Biochemist: How does a binder grip a surface where a few hydrophobic side chains lie beside polar loops and exposed backbone? The target is an FHA domain containing protein.

Target sequence: MNTTTWDDISDTTQPMRYTLALSDGQRYALTTPTLIGRNPQRDSGEESFTRIVIRDPDRTVSKTHLLIAVDSAGPYVVDRHSTNGTVVTLPDHQQILCGPGQRVRFSPGTTILFGQFTLTVELHR

Starting minibinder: NLASESEVRARALLLIYRARRFAEDGEDKEQLVRLFESYIERVGPELAEQRDLAEAILDAIKAGEDFEPYADELERLTQ

The predicted pose of the binder on its target:
Amino acid sequence: MNTTTWDDISDTTQPMRYTLALSDGQRYALTTPTLIGRNPQRDSGEESFTRIVIRDPDRTVSKTHLLIAVDSAGPYVVDRHSTNGTVVTLPDHQQILCGPGQRVRFSPGTTILFGQFTLTVELHR
Amino acid sequence: NLASESEVRARALLLIYRARRFAEDGEDKEQLVRLFESYIERVGPELAEQRDLAEAILDAIKAGEDFEPYADELERLTQ
Repeated sequence: MNTTTWDDISDTTQPMRYTLALSDGQRYALTTPTLIGRNPQRDSGEESFTRIVIRDPDRTVSKTHLLIAVDSAGPYVVDRHSTNGTVVTLPDHQQILCGPGQRVRFSPGTTILFGQFTLTVELHR
Repeated sequence: NLASESEVRARALLLIYRARRFAEDGEDKEQLVRLFESYIERVGPELAEQRDLAEAILDAIKAGEDFEPYADELERLTQ
């Protein structure tokens, strides 16, 4: 059993890995809980969280807009009480307006809209 | 200039959300206006109904008038 190499997603011995591809050209592997915003602020207990900073002069993105993480049930996004909201578009075209504090589940191929920016969730190989 | 119908629908949902939040808290009207103006400029002529509804919502907000009939119709078109 090889737990260090991915070559087929049907192999359940390794966790799924995801890449966040942002509309401003930034790309990140989703390896730790990740805050996204104009100036994301870590709360108590979030000292290890990754911060993705969005350059947004029009201020359509909140300082701390959303959190993306992975738990035992898979990847999720949480709107952090943003002013302009967060919409998840799933690969089957279902669209979910994120409620405050709600963990919204998604799968590879999902697009997340926040302010004037988007990110696409890709399966990392 | 919008890449897909799916993006147009997602952005319409955000506009409706933002308008309703403004009706509740009255905060940051200037940012709301910019958000609506960006949508209106990006929705092409083939989607004129969606653009006209977004413009009607914005106009109602600026006038202090009820935007919900326009928001309900826009939401229905995006479902």

Structural biologist: It must cover the hydrophobic groups while replacing the hydrogen bonds that buried polar groups lose with water. Here, binder helix 1 crosses the target's strand residues Val87, Leu97 and Leu113 and reaches its Ser82 to Gly85 loop. All structures and outcomes are computed, with no experimental confirmation.

Biochemist: Each round is compared with the reference, the best design so far. I need at least its equal. Does L14Y/D28E clear that bar?

Structural biologist: Binder Leu14 rests on target Gly85, Thr86, Val87 and Leu113, while Asp28, in a binder loop, has no consistent partner. The variant is predicted to fall far short, with no reliable placement on the target. Tyrosine may fit the leucine's space poorly, though the mutations are not separated.

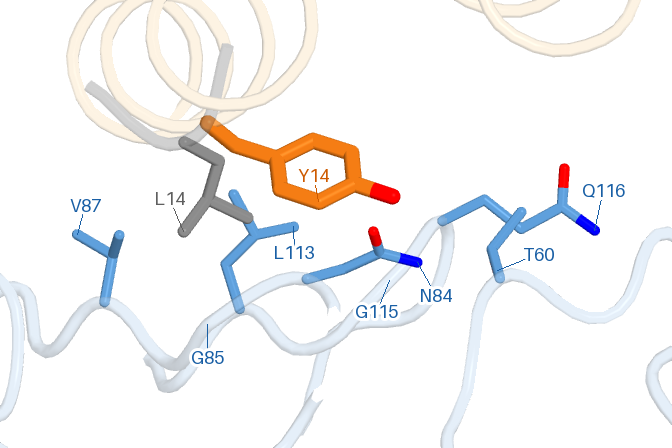
L14Y near target Gly85, Val87 and Leu113, with the old side chain gray, the new one orange and target residues blue. Dashes in these pictures mark polar contacts in a single prediction; only those that persist from model to model count as bonds in the text.

Biochemist: Is A10I/R21M an upgrade or a downgrade?

Structural biologist: On helix 1, Ala10 grazes target Val87, Thr89, Gln95 and Leu113, and Arg21 hydrogen-bonds to the target's Ser82 backbone. A large predicted downgrade. The docking becomes uncertain, perhaps because isoleucine crowds the strands or because methionine cannot supply that bond.

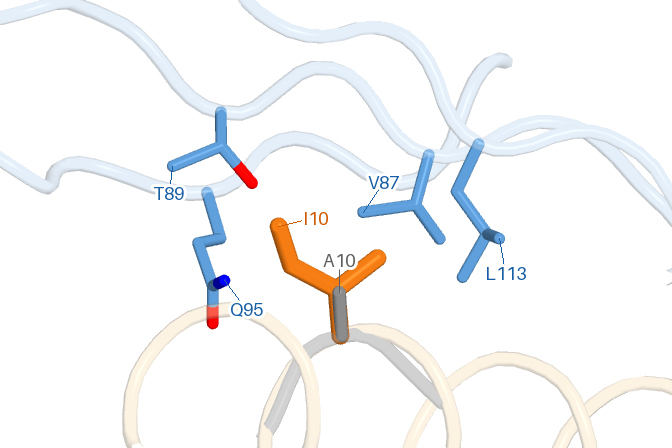
A10I, laid onto the earlier design's pose, near target Val87, Thr89, Gln95 and Leu113.

Biochemist: True or false: R21Q/Q31F changes binding very little.

Structural biologist: This replaces Arg21 along with helix 2's Gln31, which hydrogen-bonds to the target's Asn84 and Arg59 backbone. False; predicted binding deteriorates sharply. No trustworthy complex emerges, possibly because polar links to two target loops are disturbed together.

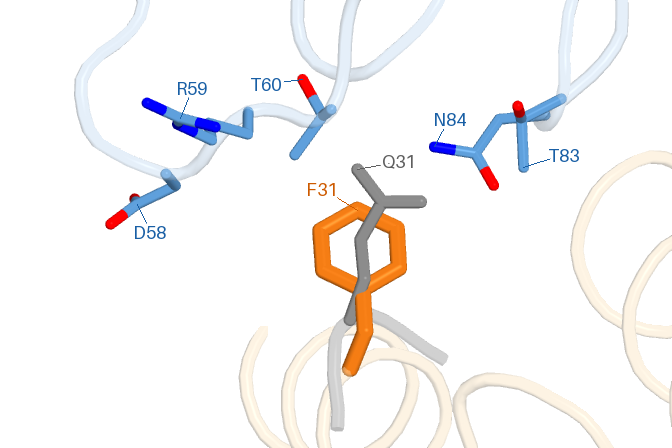
Q31F beside target Arg59, Thr60 and Asn84.

Biochemist: Is A10I/R18T a gain or a loss?

Structural biologist: Ala10 faces the strands, while Arg18, farther along helix 1, lies against target Thr83 and Asn84 and hydrogen-bonds to the latter. Seemingly a heavy loss, with no convincing arrangement predicted. Threonine may be too short to reach the loop, but isoleucine is again a suspect.

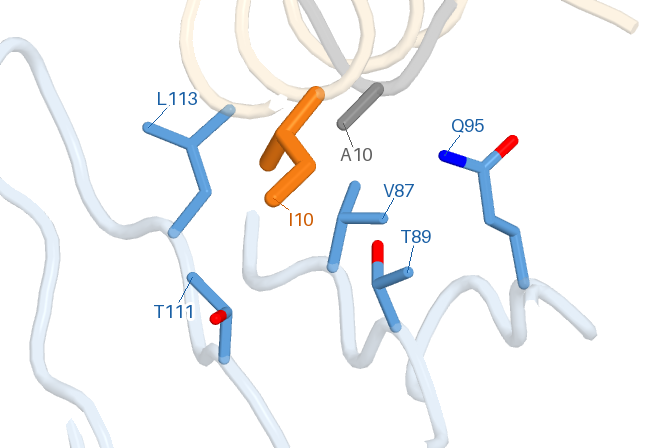
A10I among target Val87, Thr89, Thr111 and Leu113.

Biochemist: Verdict on R11Y/R18F?

Structural biologist: Helix 1's Arg11 leans on target Leu113, and Arg18 holds the loop as before. Strongly detrimental in the prediction, which leaves the binder's position unresolved. Phenylalanine cannot reproduce arginine's hydrogen bonding, a plausible cause, although tyrosine could contribute.

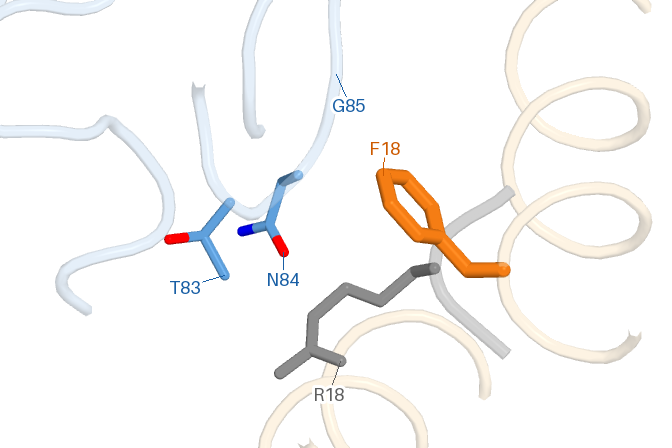
R18F beside target Thr83, Asn84 and Gly85.

Biochemist: The reference is still the starting design. Does S6D/L13I at least match it?

Structural biologist: On helix 1, Ser6 makes a backbone hydrogen bond with target Gln95, and Leu13 touches target Val87. Yes, it is predicted to surpass the reference, and both mutations carry forward. Asp6 keeps the backbone bond, meets target Thr89 and hydrogen-bonds to target His93. Ile13 touches target Gln95 as well as Val87. Elsewhere, binder Arg11 bonds to the target's Gln116 backbone, and binder Leu14 and Leu35 reach target Asn84, which loses its bond to binder Gln31. Broader contact may explain the gain, but neither mutation can be credited alone.

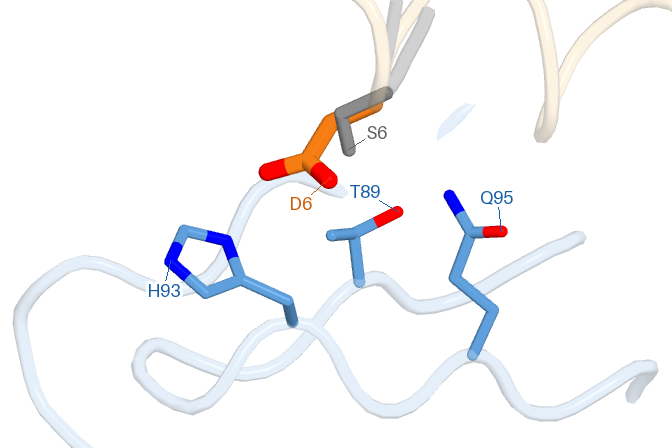
S6D beside target Thr89, His93 and Gln95.

Biochemist: Against this new reference, is Y17R/D28K an upgrade or a downgrade?

Structural biologist: Helix 1's Tyr17 covers target Asn84, Gly85 and Leu97, and binder Asp28 now touches target Thr83. Neither; a predicted sideways move, so the reference stays. Arg17 retains only the Leu97 contact, Lys28 adds a hydrogen bond to Thr83, and binder Leu14 leaves Asn84. The new bond may offset the lost packing.

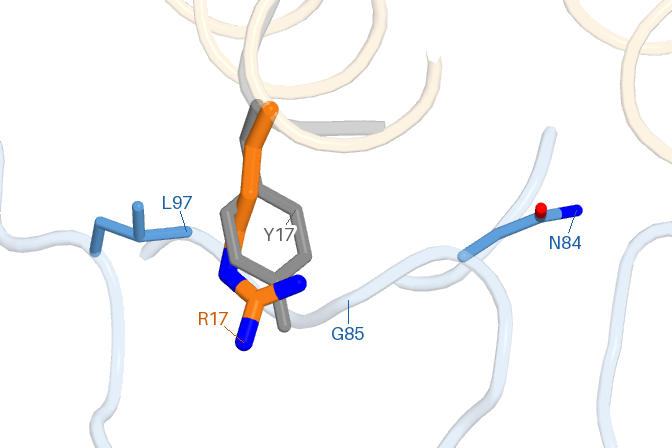
Y17R near target Asn84, Gly85 and Leu97.

Biochemist: True or false: R18H/R42A makes little difference.

Structural biologist: Binder Arg18 bonds to the target's Asn84 and Thr83 backbone, while helix 2's Arg42 only brushes target Gln116. False; modelled binding deteriorates greatly. His18 keeps the backbone bond but loses the one to Asn84, and Ala42 has no regular contact. Binder Ile13 also slips off target Val87, and Leu14 off target Asn84 and Thr86. I infer that Arg18 helps seat the whole helix, though its effect is not isolated.

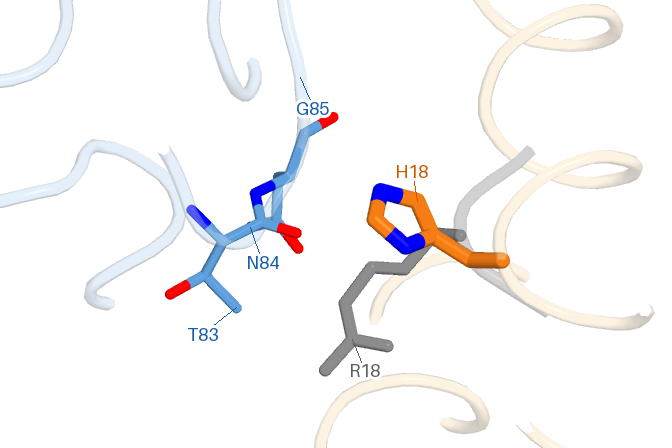
R18H beside target Thr83, Asn84 and Gly85.

Biochemist: Do you expect a gain or a loss from A10L/L32T?

Structural biologist: Both residues touch lightly, binder Ala10 at the strands and helix 2's Leu32 at target Asn84. A large loss is expected, without a dependable docking. As with isoleucine, extra bulk at position 10 may be the trouble, since light contact need not mean spare room. Threonine could also unsettle helix 2.

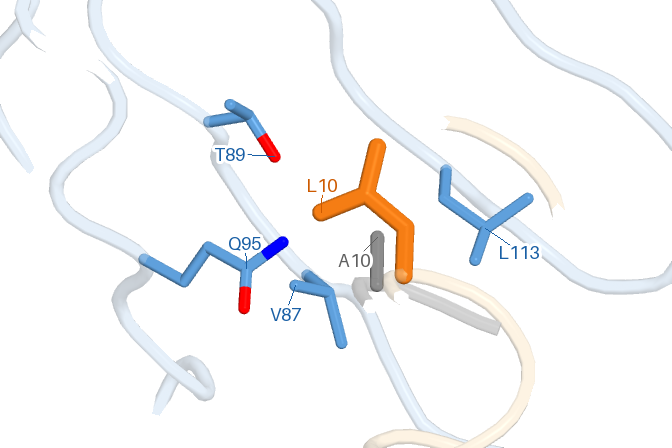
A10L among target Val87, Thr89, Gln95 and Leu113.

Biochemist: Verdict on D6S/I13K?

Structural biologist: Binder Asp6 engages target Thr89, His93 and Gln95, and Ile13 rests on target Val87 and Gln95. Neutral by prediction, and not adopted. Ser6 bonds only to Gln95, while Lys13 keeps isoleucine's partners, presumably through its hydrocarbon stem. Binder Gln31 and Arg34 gain contacts along target Asp58 to Thr60, while Arg11 loses target Gln116 and Leu14 loses target Asn84. Aspartate therefore looks dispensable, at least in this combination.

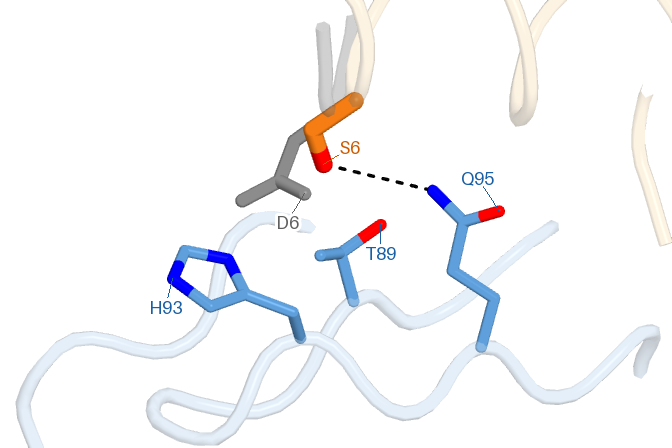
D6S beside target Thr89, His93 and Gln95.

Biochemist: Does L14Y/R18A clear the bar set by the reference?

Structural biologist: Binder Leu14 sits centrally, on target Asn84 through Val87, Leu113 and Gly115, with Arg18 bonded to the loop alongside. No, it is predicted to fall far short. Tyr14 does hydrogen-bond to the backbone of target Asn84, Gly85 and Gly115, and helix 2 gains contacts with target Asp58 and Arg59, but Ala18 hardly reaches the loop. The added bonds apparently cannot repay losing arginine, accommodating tyrosine, or both.

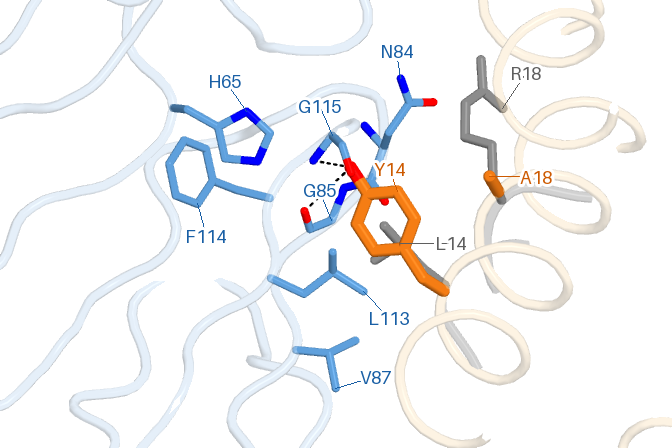
L14Y/R18A near target Asn84, Gly85, Val87, Leu113 and Gly115.

Biochemist: Is R11F/E27K an upgrade or a downgrade?

Structural biologist: Binder Arg11 touches target Leu113 and bonds to the target's Gln116 backbone; Glu27, in a binder loop, has no stable contact. A predicted upgrade, and the new reference. Phe11 gives up the bond and lies against both Leu113 and Gln116. Binder Ala10 settles onto Leu113, and binder Ser38 bonds to Gln116. An aromatic ring plausibly covers this patch better than a flexible, charged chain. Lys27 finds no partner, although its reversed charge could matter.

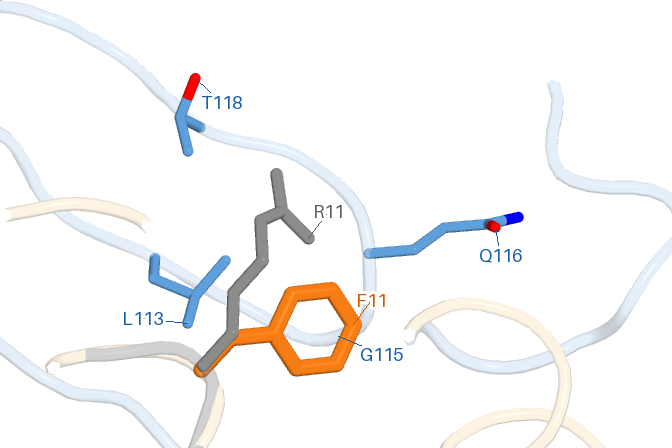
R11F near target Leu113, Gly115, Gln116 and Thr118.

Biochemist: True or false: I16V/E75Q changes binding very little.

Structural biologist: Neither Ile16 on helix 1 nor Glu75 on helix 4 consistently meets the target. True, as predicted, and the reference stands. The replacements also stay out of contact, which probably explains it, although binder Arg9 loses a bond to the target's His93 backbone.

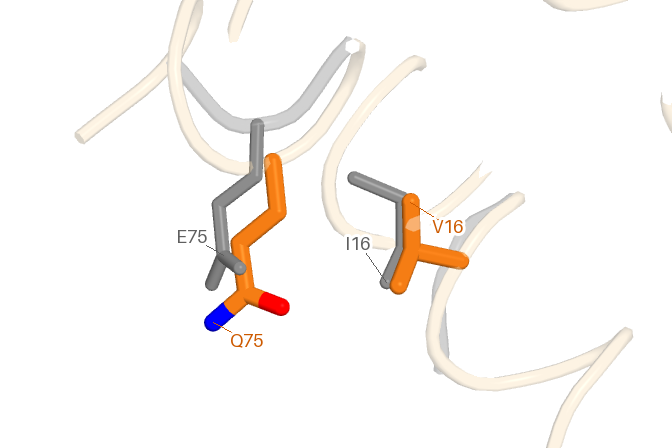
I16V/E75Q, with no target residue close enough to be drawn.

Biochemist: In your view, is R21K/D72R a gain or a loss?

Structural biologist: Binder Arg21 now bonds to the backbone of target Ser82 and Thr83 and rests against Thr83; helix 4's Asp72 lies outside the interface. Seemingly a wash in the prediction, so neither is kept. Lys21 preserves the bonds without the packing, and Arg72 remains unengaged. A long, positive donor may be enough here, which would also fit the methionine and glutamine rounds.

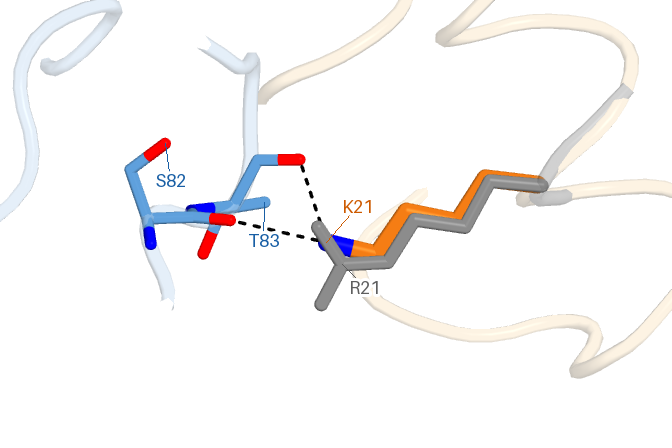
R21K beside target Ser82 and Thr83.

Biochemist: Verdict on R34P/R42M?

Structural biologist: On helix 2, Arg34 touches target Asp58, and Arg42 now bonds to the target's Gln116 backbone. Computed to be neutral, leaving the reference unchanged. Pro34 meets target Asp58 and Thr60, Met42 loses contact, and binder Ala10 eases off target Leu113. Both arginines seem peripheral. Proline usually strains a helix, and the contacts do not explain why it is tolerated.

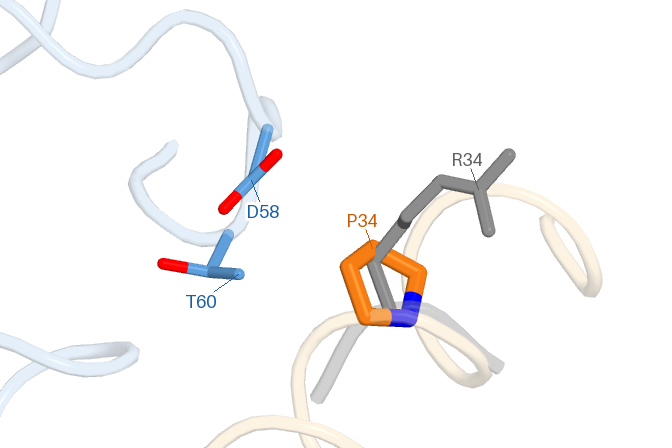
R34P beside target Asp58 and Thr60.

Biochemist: Is R9L/L35T at least as good as the reference?

Structural biologist: Helix 1's Arg9 bonds to the target's Gln95 and His93 backbone, while helix 2's Leu35 sits against target Asn84 and Gly115. No, it is predicted to fall short. Leu9 only skims Gln95. Thr35 loses Gly115, though both it and binder Gln31 gain bonds to Asn84. Binder Leu14 also lifts from target Gly85, Thr86 and Val87, suggesting that one or both mutations disturb the central packing.

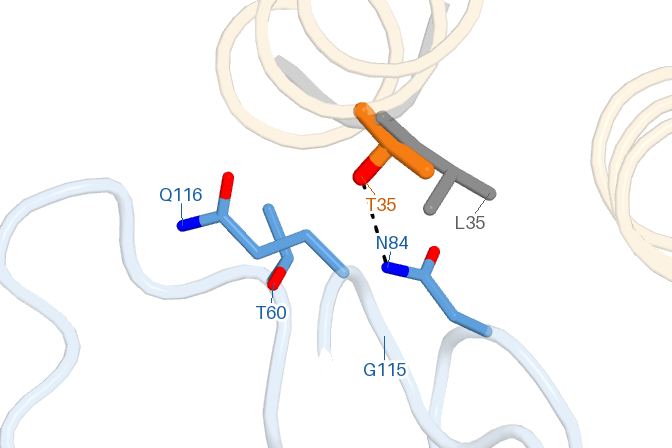
L35T near target Thr60, Asn84, Gly115 and Gln116.

Biochemist: Which design comes out best overall?

Structural biologist: The one carrying S6D/R11F/L13I/E27K. Its predicted binding is far better than the starting design's, and its interface is confidently modelled.

Final sequence: NLASEDEVRAFAILLIYRARRFAEDGKDKEQLVRLFESYIERVGPELAEQRDLAEAILDAIKAGEDFEPYADELERLTQ

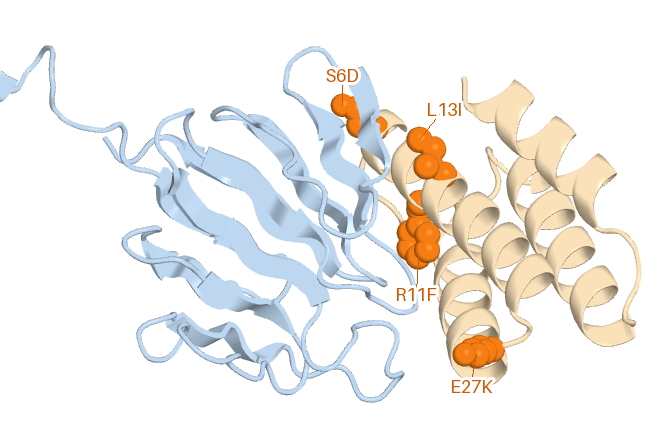
The whole final complex, target pale blue and binder pale orange, with the S6D/R11F/L13I/E27K side chains as orange spheres.

Biochemist: So what does this target want from a binder?

Structural biologist: The predictions favor a helix with a hydrophobic centre and hydrogen bonds at both ends. Centrally, the binder's small Ala10, aromatic Phe11 and aliphatic Ile13 and Leu14 cover the patch around target Val87 and Leu113. At one end, binder Arg18 and a long, positive donor at 21 hold the target's Ser82 to Asn84 stretch. At the other, binder Arg9 and a small polar residue at 6 engage the target around His93 and Gln95. Helix 2 adds Leu35 against target Asn84 and Gly115. Binder positions 13, 17, 34 and 42 appear more forgiving.

The predictions argue against bulk at binder position 10, tyrosine at 14, replacing Arg18, removing the charge at 21, or giving up Arg9 and Leu35 together. Because the mutations come in pairs, these preferences are inferences, firmest for keeping Ala10 and Arg18, where different replacements all accompany large predicted losses.